# Designing a two-helix binder against a bacterial RNase H type-1 domain

The target is an RNase H type-1 domain-containing protein from bacteria. Enzymes of this family cut the RNA strand of RNA-DNA hybrids.

Target sequence: MKLKIYSDGGARGNPGPAGIGVAIYDEKNKLIDQVSKYIGETTNNQAEYQAIICGLETCNKLGATEVTCFLDSELVVRQINGDYKVKDPGLAKQFMKVWNLRHKFSKSEFKHIVREKNKVADKLANDAMDKAC

Starting binder sequence: SEEEQLEVIYAMVDEVQRLERRLRRVEESDDADSEAGREEIRRLKREIRQLKEELAYLIDLFMQQ

Folding the sequences together gives this model.
Amino acid sequence: MKLKIYSDGGARGNPGPAGIGVAIYDEKNKLIDQVSKYIGETTNNQAEYQAIICGLETCNKLGATEVTCFLDSELVVRQINGDYKVKDPGLAKQFMKVWNLRHKFSKSEFKHIVREKNKVADKLANDAMDKAC
Amino acid sequence: SEEEQLEVIYAMVDEVQRLERRLRRVEESDDADSEAGREEIRRLKREIRQLKEELAYLIDLFMQQ
């Protein structure tokens, strides 16, 4: 089973109150699952990583064998794909969680998309922060 | 130290990624179906698996700190 993950994480302040949004679609663009979750106070980059980790965990529980992941953070996508090293130890732990999770799939791809194409995940993240704050 | 641990982990991640790129090149080459190509694919897959297992152990140790 191949699924598509759209993830977004953000904080109000950096650091600040943070939320994650995840939208999971099948190959025919049917919404399979979604997550809207307040994650406490953290940085924008921590929230971005926690969002994609949540998406990967959800797809693994659903039995996906292949995933295509869409993020609007070019920096995070490039870090996951090996173009940049994560030097901060806290963020490096998040990168390593992604590294371990991607091995649960026979294929995983991580792609940067423009913010206008990530509106559902963005709304889910903002809804989580609005509800907790 | 955490810095030394991260350097070792990233060196191993780099090596896994290097081997994965080579595997893709061999799999996509004209020689992929040859006897030599199939053996190279099996060797690369075995090497990648062994490195990933070792890396998973080191990552687990780092995460426990």
């Amino acid at each position: 089973m191949k699924l598509k993950i759209y993830s977004d994480g953000g904080a109000r302040g950096n650091p600040g109150p943070a939320g994650i949004g995840v939208a999971i679609y099948d190959e025919k663009n049917k919404l399979i699952d979604q997550v809207s979750k307040y994650i406490g106070e953290t940085t924008n980059n921590q929230a971005e990583y926690q969002a994609i980790i949540c998406g990967l965990e959800t797809c693994n529980k659903l039995g996906a064998t292949e995933v295509t992941c869409f993020l609007d953070s070019e920096l995070v996508v490039r870090q996951i794909n090996g173009d940049y090293k994560v030097k901060d130890p806290g963020l490096a732990k998040q990168f390593m969680k992604v590294w371990n999770l991607r091995h649960k799939f026979s294929k995983s791809e991580f792609k940067h998309i423009v913010r206008e194409k990530n509106k559902v995940a963005d709304k889910l993240a903002n809804d989580a922060m609005d509800k907790a704050c | 130290s955490e810095e030394e641990q991260l350097e070792v982990i990233y060196a191993m991640v780099d090596e896994v990624q290097r081997l994965e790129r080579r595997l893709r090149r061999v799999e996509e080459s004209d020689d992929a179906d040859s006897e030599a190509g199939r053996e190279e694919i099996r060797r690369l897959k075995r090497e990648i698996r062994q490195l990933k297992e070792e890396l998973a152990y080191l990552i687990d140790l780092f995460m426990q700190q």

The starting design is a small protein whose two helices both lie against the target. Its first helix brings Ile9, Tyr10, Val13, Asp14, Val16 and Gln17; its second brings Lys52, Leu55, Ile59, Phe62 and Met63. Between them they cover a greasy stretch of the target, Phe95, Met96 and Trp99, with Lys93, Lys97 and His103 around it. At one side, the binder's Tyr10 hydrogen-bonds to the backbone of the target's Val86, and its Asp14 forms a salt bridge with the target's Lys85.

No binding has been measured here: the structures and the verdicts on affinity are all computed predictions.

Each candidate is compared with the parent sequence, meaning the best design so far. A candidate that comes out ahead becomes the new parent; otherwise the parent stays.

## Gln17Trp/Gln65Tyr

Q: Two polar glutamines become aromatic, one in the first helix and one in the loop at the end of the chain. What happens to the prediction?

A: The candidate comes out level with the parent sequence, which stays. Gln17 packs on the target's Trp99; Trp17 keeps that contact and adds the target's Gly82 and Phe95. Meanwhile, the binder's Tyr10 loses its packing on the target's Lys85. Residue 65 only grazes the target's Lys93, before and after. The wider contact at 17 may simply be offset by the loss at Tyr10.

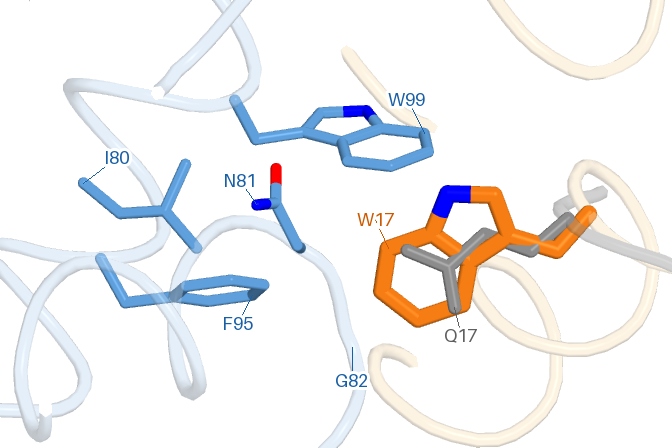
Close-up of Gln17Trp with the target's Ile80, Asn81, Gly82, Phe95 and Trp99; the old side chain is gray, the new one orange and the target's residues blue. Only one of the repeated predictions is pictured each time, with dashes for its possible hydrogen bonds; some don't hold up in repeat predictions, and the text doesn't count them.

## Ile59Lys

Q: In the middle of the second helix, a greasy isoleucine becomes a charged lysine. How does the candidate fare?

A: It falls far behind in the prediction, and the parent sequence stays. Ile59 packs on the target's Met96 and Trp99. With Lys59, the model no longer settles on a dependable way of docking, so there are no new contacts to read. A likely reason is that a positive charge is poorly suited to a spot lined by nonpolar side chains.

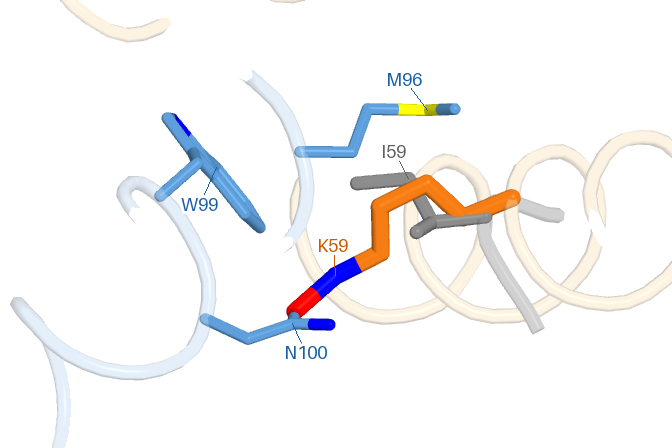
Close-up of Ile59Lys with the target's Met96, Trp99 and Asn100.

## Lys52Glu/Leu55Arg

Q: Two substitutions near the start of the second helix: one reverses a charge, the other puts a charge where leucine was. Where does this leave the design?

A: Predicted affinity falls sharply, and the parent sequence is kept. Lys52 packs on and hydrogen-bonds to the target's His103, while Leu55 packs on the target's Trp99. With both changed, the docked position becomes unreliable. Arginine's charge may sit badly against Trp99, but the pair cannot show which substitution does the damage.

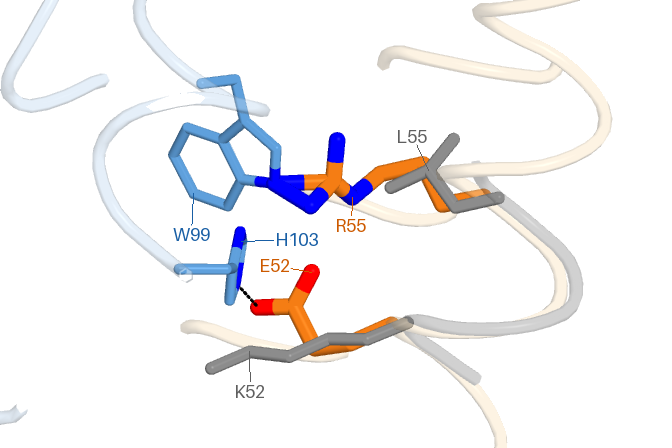
Close-up of Lys52Glu/Leu55Arg with the target's Trp99 and His103.

## Lys52Gln

Q: Here residue 52 changes alone, from charged lysine to neutral, polar glutamine. Stronger or weaker?

A: It is expected to be a much stronger binder, and Gln52 joins the parent sequence. Lys52 touches only the target's His103. Gln52 still packs there, also packs on Trp99, and hydrogen-bonds to Trp99 and Asn100. The binder's Glu20 picks up a hydrogen bond to His103. An uncharged side chain that can still hydrogen-bond probably suits this mixed aromatic and polar corner better.

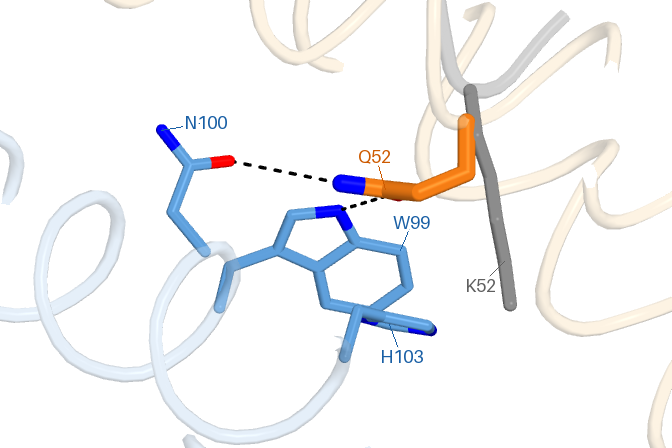
Close-up of Lys52Gln with the target's Trp99, Asn100 and His103.

## Gln17Leu

Q: Position 17 again, now from polar glutamine to greasy leucine. Does the prediction move?

A: Hardly: the candidate ranks about even, and the parent sequence is unchanged. Both side chains pack on the target's Trp99. Around them, Glu20 trades its hydrogen bond to the target's His103 for a salt bridge with Arg102, and Gln52 loses its contacts with Trp99. These gains and losses may roughly cancel.

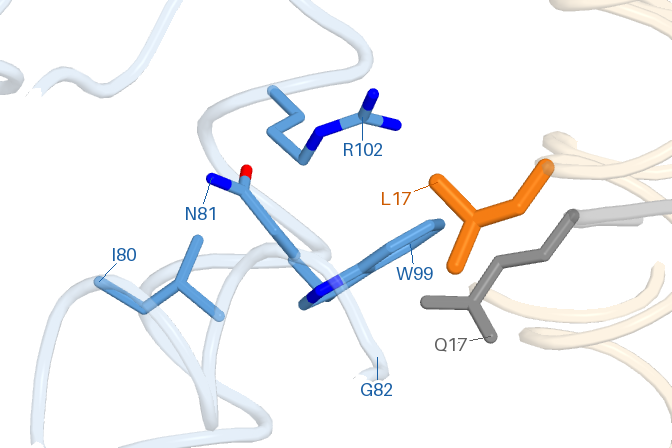
Close-up of Gln17Leu with the target's Ile80, Asn81, Gly82, Trp99 and Arg102.

## Tyr10Val

Q: In the first helix, a large aromatic residue with a hydroxyl becomes a small greasy one. What follows?

A: The candidate comes out behind in the prediction, so Tyr10 remains in the parent sequence. Tyr10 packs on the target's Phe95 and hydrogen-bonds to the backbone of Val86. Val10 has no lasting contact with the target, though the binder's Leu6 now packs on Ala92. Valine is probably too small, and it cannot make the hydrogen bond.

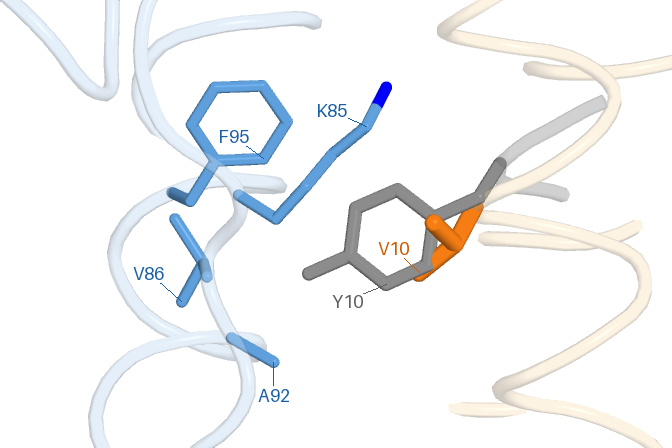
Close-up of Tyr10Val with the target's Lys85, Val86, Ala92 and Phe95.

## Val16Leu

Q: Also in the first helix, valine grows into leucine and stays greasy. Is the extra size felt?

A: Predicted affinity falls by a wide margin, and the parent sequence stays. Both side chains pack on the target's Trp99, so the direct contact does not explain the drop. The neighbors do shift: Val13 loses Phe95, and Gln52 swaps its contacts with Trp99 for a hydrogen bond to His103. The bulkier leucine may crowd this spot.

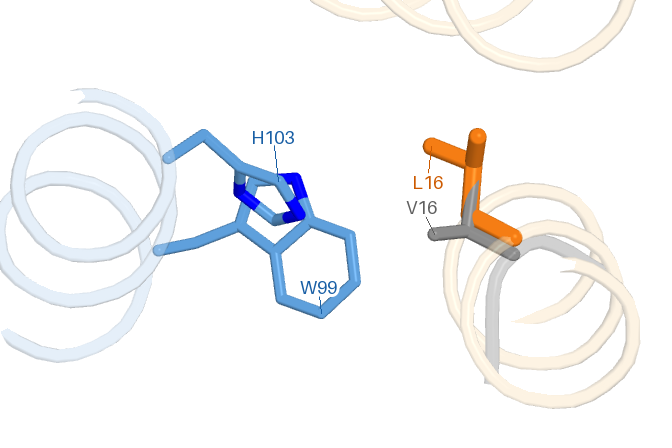
Close-up of Val16Leu with the target's Trp99 and His103.

## Ile59Met

Q: Back at 59 in the second helix, branched isoleucine becomes longer, unbranched methionine. Which ranks higher?

A: The methionine candidate comes out ahead in the prediction, and Met59 joins the parent sequence. Ile59 packs on the target's Met96, Trp99 and Asn100; Met59 keeps the first two. Elsewhere, Glu2 now packs on Pro89, Tyr10 packs on Val86, and Gln52 gains a hydrogen bond to His103. A longer nonpolar side chain may let the rest of the interface settle better.

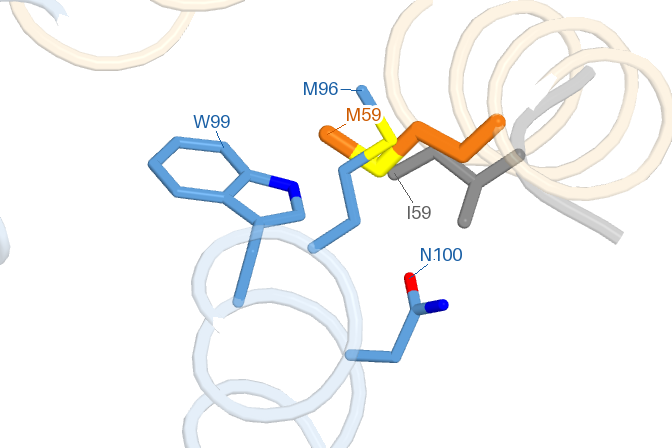
Close-up of Ile59Met with the target's Met96, Trp99 and Asn100.

## Met59Gly/Phe62Trp

Q: One substitution removes a side chain from the second helix while another enlarges an aromatic one nearby. What is the net effect?

A: The candidate is expected to be a far weaker binder, and the parent sequence holds. Gly59 loses Met59's packing on the target's Met96 and Trp99. Trp62 keeps Phe62's contacts with Pro89, Lys93 and Met96 and adds Ala92. Other gains include a salt bridge from Glu2 to Lys93, yet they do not rescue the design. The missing side chain at 59 is a plausible cause, though Trp62 may share the blame.

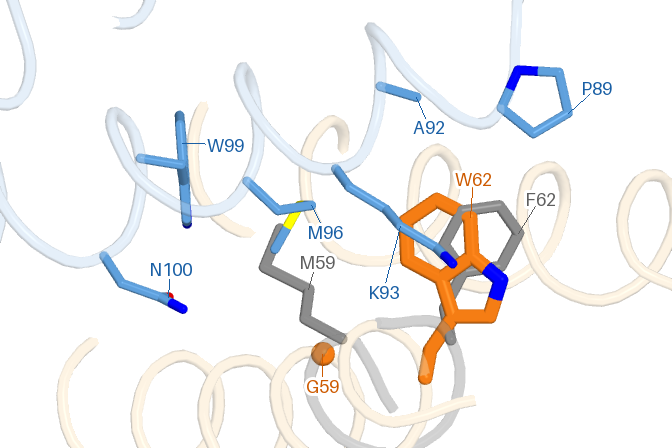
Close-up of Met59Gly/Phe62Trp with the target's Pro89, Ala92, Lys93, Met96, Trp99 and Asn100.

## Tyr10Leu/Val13Ile

Q: Two first-helix positions change together, tyrosine to leucine and valine to isoleucine. Do they hold the interface?

A: Not in the prediction, where the pair lands far behind and the parent sequence stays. Leu10 keeps packing on the target's Phe95 but loses Lys85, Val86 and the hydrogen bond to Val86's backbone. Ile13 packs on Phe95 and Trp99, just as Val13 does. Gln52 also loses its contacts with Trp99. Losing tyrosine's polar group probably hurts, but the pair leaves the role of Ile13 open.

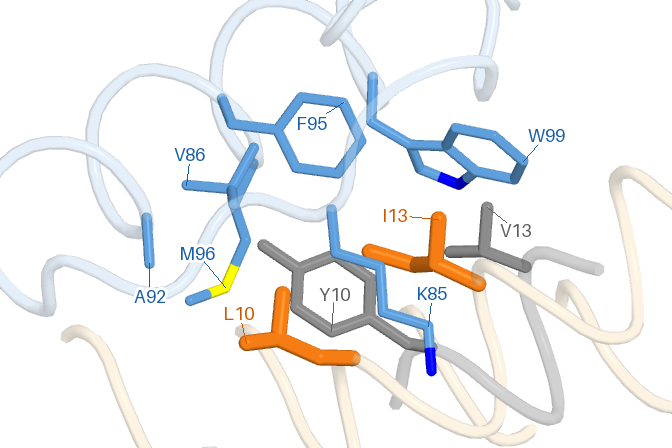
Close-up of Tyr10Leu/Val13Ile with the target's Lys85, Val86, Ala92, Phe95, Met96 and Trp99.

## Tyr10Leu

Q: And leucine at 10 by itself, with Val13 left in place?

A: Predicted affinity falls, though less steeply than for the pair, and the parent sequence stays. Leu10 merely brushes the target's Val86, losing the hydrogen bond and the packing on Lys85 and Phe95. New contacts appear elsewhere, such as Leu6 on Ala92, without making up the difference. As with valine here, the loss of an aromatic, hydrogen-bonding side chain is the likely reason.

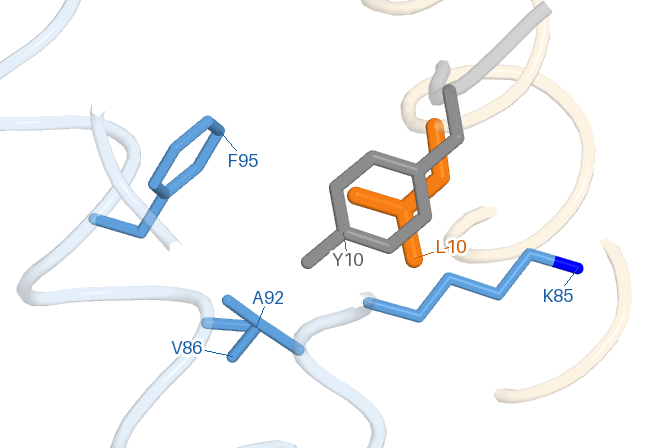
Close-up of Tyr10Leu with the target's Lys85, Val86, Ala92 and Phe95.

## Met59Gln

Q: Glutamine is about as long as methionine, but polar. Can it stand in at 59?

A: The model says no: this candidate is far behind, and Met59 stays in the parent sequence. Gln59 still packs on the target's Met96 and gains a hydrogen bond to Asn100, but it gives up Trp99. The new hydrogen bond probably does not repay the cost of placing a polar group against a nonpolar surface.

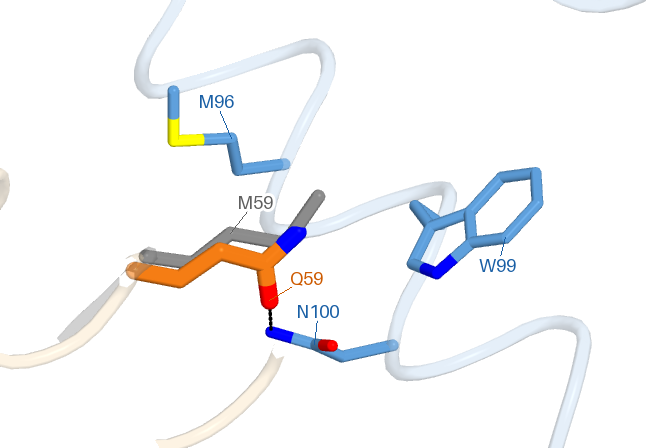
Close-up of Met59Gln with the target's Met96, Trp99 and Asn100.

## Gln52His/Phe62Trp

Q: Both substitutions fall in the second helix: glutamine to histidine, and phenylalanine to the larger tryptophan. How do they rank together?

A: Far behind the parent sequence, which stays. His52 still packs on the target's Trp99 and His103 and hydrogen-bonds to His103, but loses the hydrogen bond to Trp99. Trp62 again adds Ala92 to Phe62's contacts. Glu2 loses Pro89, and Glu20 loses its hydrogen bond to His103. Tryptophan's bulk may be a burden, but it has been tried only alongside other changes.

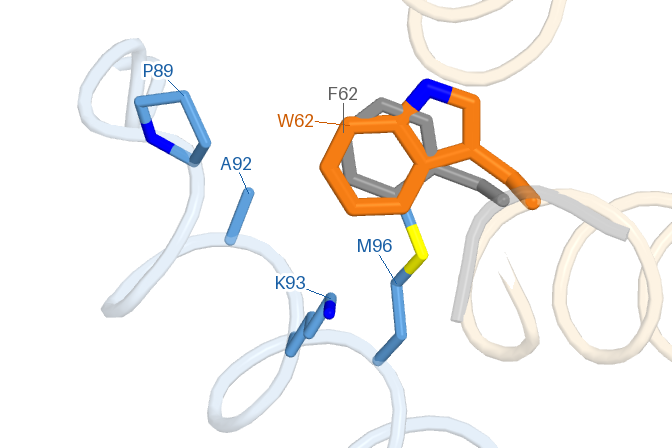
Close-up of Phe62Trp with the target's Pro89, Ala92, Lys93 and Met96.

## Val16Ile

Q: Isoleucine is only a little larger than valine. Does position 16 accept it?

A: The candidate comes out behind in the prediction, and Val16 is retained. Both residues pack on the target's Trp99 and no other contact changes, so the contacts do not explain the result. Slight crowding is possible, in keeping with the leucine result.

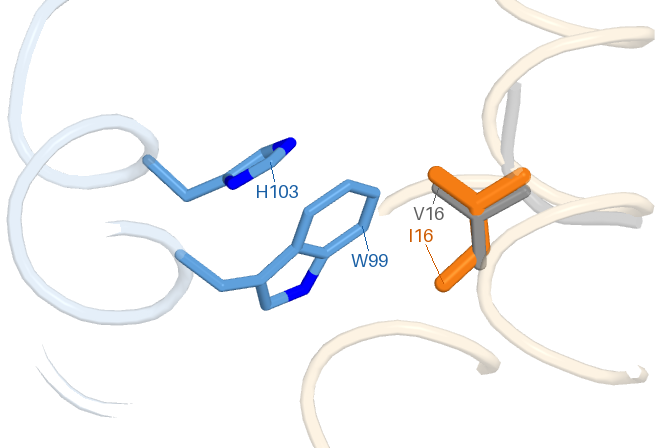
Close-up of Val16Ile with the target's Trp99 and His103.

## Phe62Met/Met63Asp

Q: Near the end of the second helix, an aromatic residue becomes methionine and its neighbor becomes negatively charged aspartate. What does the model make of it?

A: It expects a much weaker binder, and the parent sequence stays. Met62 keeps the target's Met96 but loses Pro89 and Lys93. Asp63 scarcely meets Lys93 despite the opposite charges, and Met63's packing on Met96 is gone. The hydrogen bond from Gln65's backbone to Lys93 also disappears. Lost nonpolar contact is the probable cause, with the two substitutions inseparable.

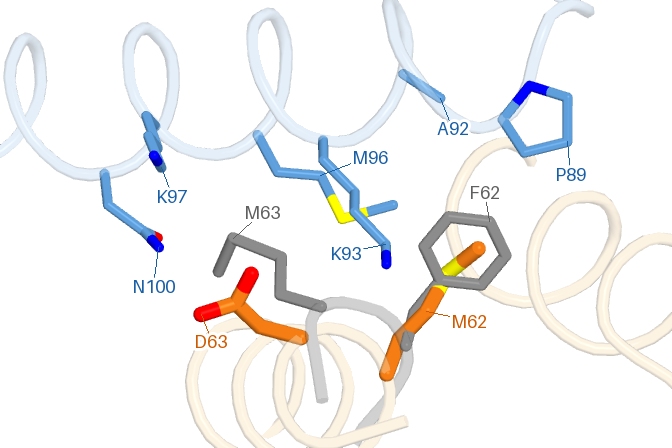
Close-up of Phe62Met/Met63Asp with the target's Pro89, Ala92, Lys93, Met96, Lys97 and Asn100.

## Met59Val

Q: Valine keeps position 59 greasy but makes it shorter. Is that enough?

A: It is not, by this prediction: the candidate drops far behind and the parent sequence is kept. Val59 packs on the target's Met96 but no longer on Trp99. Glu2 loses Pro89, and Met63 exchanges Met96 for Lys97. Valine is probably too short to cover both Met96 and Trp99.

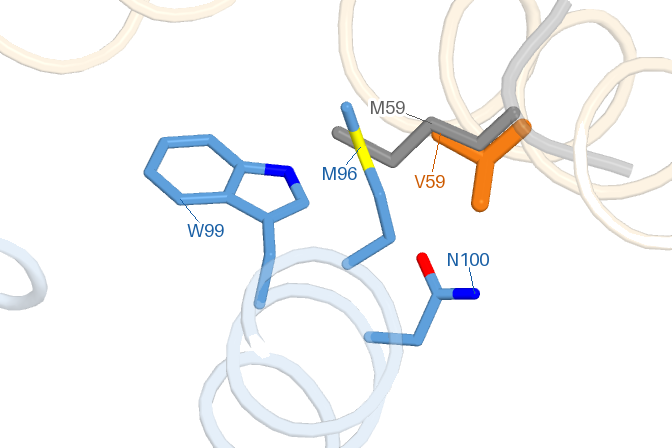
Close-up of Met59Val with the target's Met96, Trp99 and Asn100.

## Gln17Leu/Leu55Val

Q: Leucine returns at 17, this time with a smaller valine at 55 in the second helix. What changes?

A: Predicted affinity rises, and both substitutions join the parent sequence. Leu17 packs on the target's Trp99 as Gln17 does, while Val55 touches Trp99 only lightly. Gln52 gains a hydrogen bond to Asn100 but loses the one to His103, and Val13 loses Phe95. The contacts do not clearly explain the gain. Gln17Leu alone ranks level in an earlier parent, so Val55 or the combination may matter.

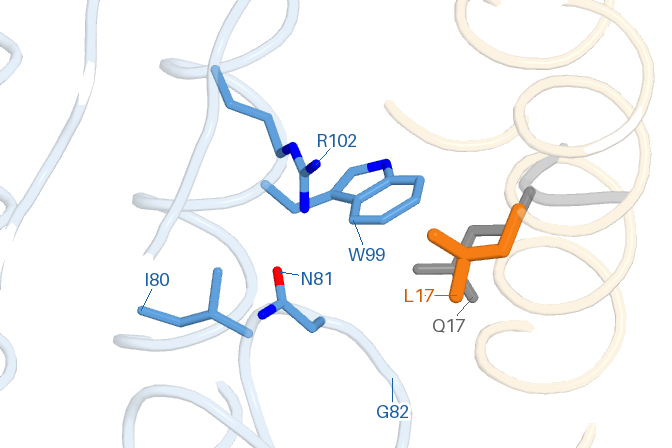
Close-up of Gln17Leu with the target's Ile80, Asn81, Gly82, Trp99 and Arg102.

## Arg24Trp

Q: Further along the first helix, a charged arginine becomes a large aromatic. Does the interface notice?

A: The prediction is essentially unchanged, and the parent sequence stays. Neither Arg24 nor Trp24 holds a steady contact with the target, which fits the flat result.

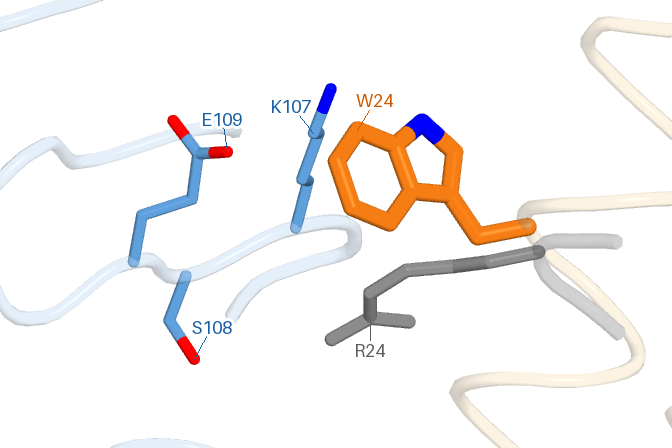
Close-up of Arg24Trp with the target's Lys107, Ser108 and Glu109.

## Leu17Met/Gln52Ala

Q: One greasy residue replaces another at 17, while glutamine at 52 shrinks to alanine. How does the pair fare?

A: It comes out far behind, leaving the parent sequence in place. Met17 leaves the target's Trp99 for Asn81 and Gly82. Ala52 loses the hydrogen bonds to Trp99 and Asn100 and the packing on His103, keeping only a faint touch on Trp99. Val55 now packs on Trp99, without offsetting this. Alanine's lack of a polar group is a likely factor, but Met17 may contribute.

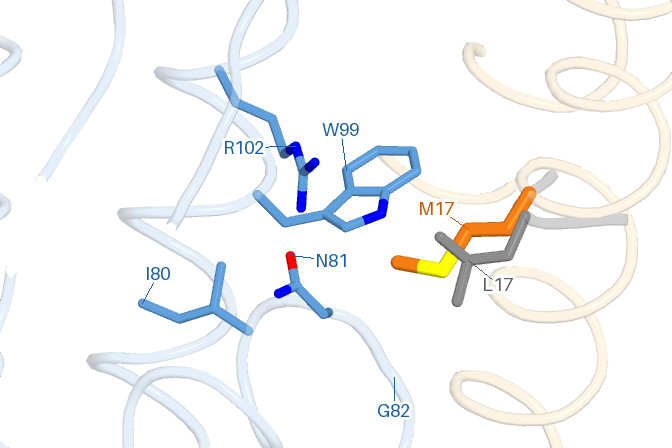
Close-up of Leu17Met with the target's Ile80, Asn81, Gly82, Trp99 and Arg102.

## The best design

The last parent sequence is the overall best. It carries Gln17Leu, Lys52Gln, Leu55Val and Ile59Met, and is expected to be a far stronger binder than the starting design.

Final binder sequence: SEEEQLEVIYAMVDEVLRLERRLRRVEESDDADSEAGREEIRRLKREIRQLQEEVAYLMDLFMQQ

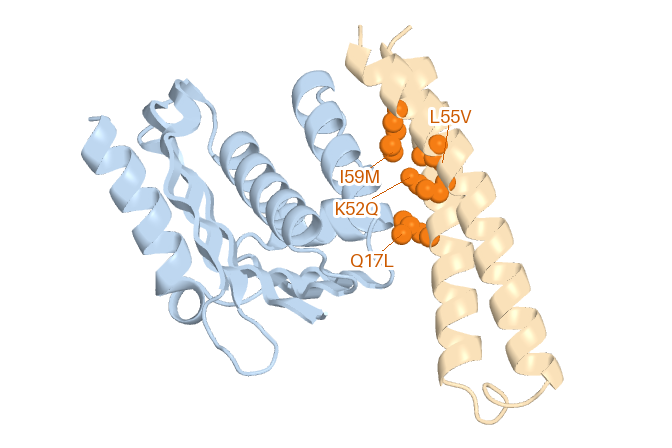
The whole final complex, with the target in pale blue, the binder in pale orange and the side chains that differ from the start as orange spheres.

## What this target wants from a binder

The predictions favor a nonpolar core over the target's Met96 and Trp99, with polar contacts at its edges.

At binder position 59, they favor a long, nonpolar side chain. Methionine beats isoleucine, while valine, glutamine and lysine each fall far behind. Position 16 also faces Trp99 but favors compact valine; leucine and isoleucine both lose ground.

Position 10 favors tyrosine, which pairs an aromatic ring with a hydrogen bond to Val86's backbone. Leucine and valine are both weaker in the prediction.

Position 52 favors a neutral side chain that can hydrogen-bond near Trp99, Asn100 and His103. Glutamine clearly beats lysine. Glutamate, histidine and alanine all appear in poor candidates, but only with other changes.

Phe62 and Met63 look worth keeping beside Lys93 and Met96, though they were tested only in pairs. Position 17 is more forgiving: glutamine and leucine rank alike. Valine at 55 is acceptable in the best design, but its own effect is unproven.

What to avoid is charge or polarity at 59, added bulk at 16, and the loss of Tyr10. Nor should new contacts be taken as proof of improvement: several candidates gain some and still rank lower.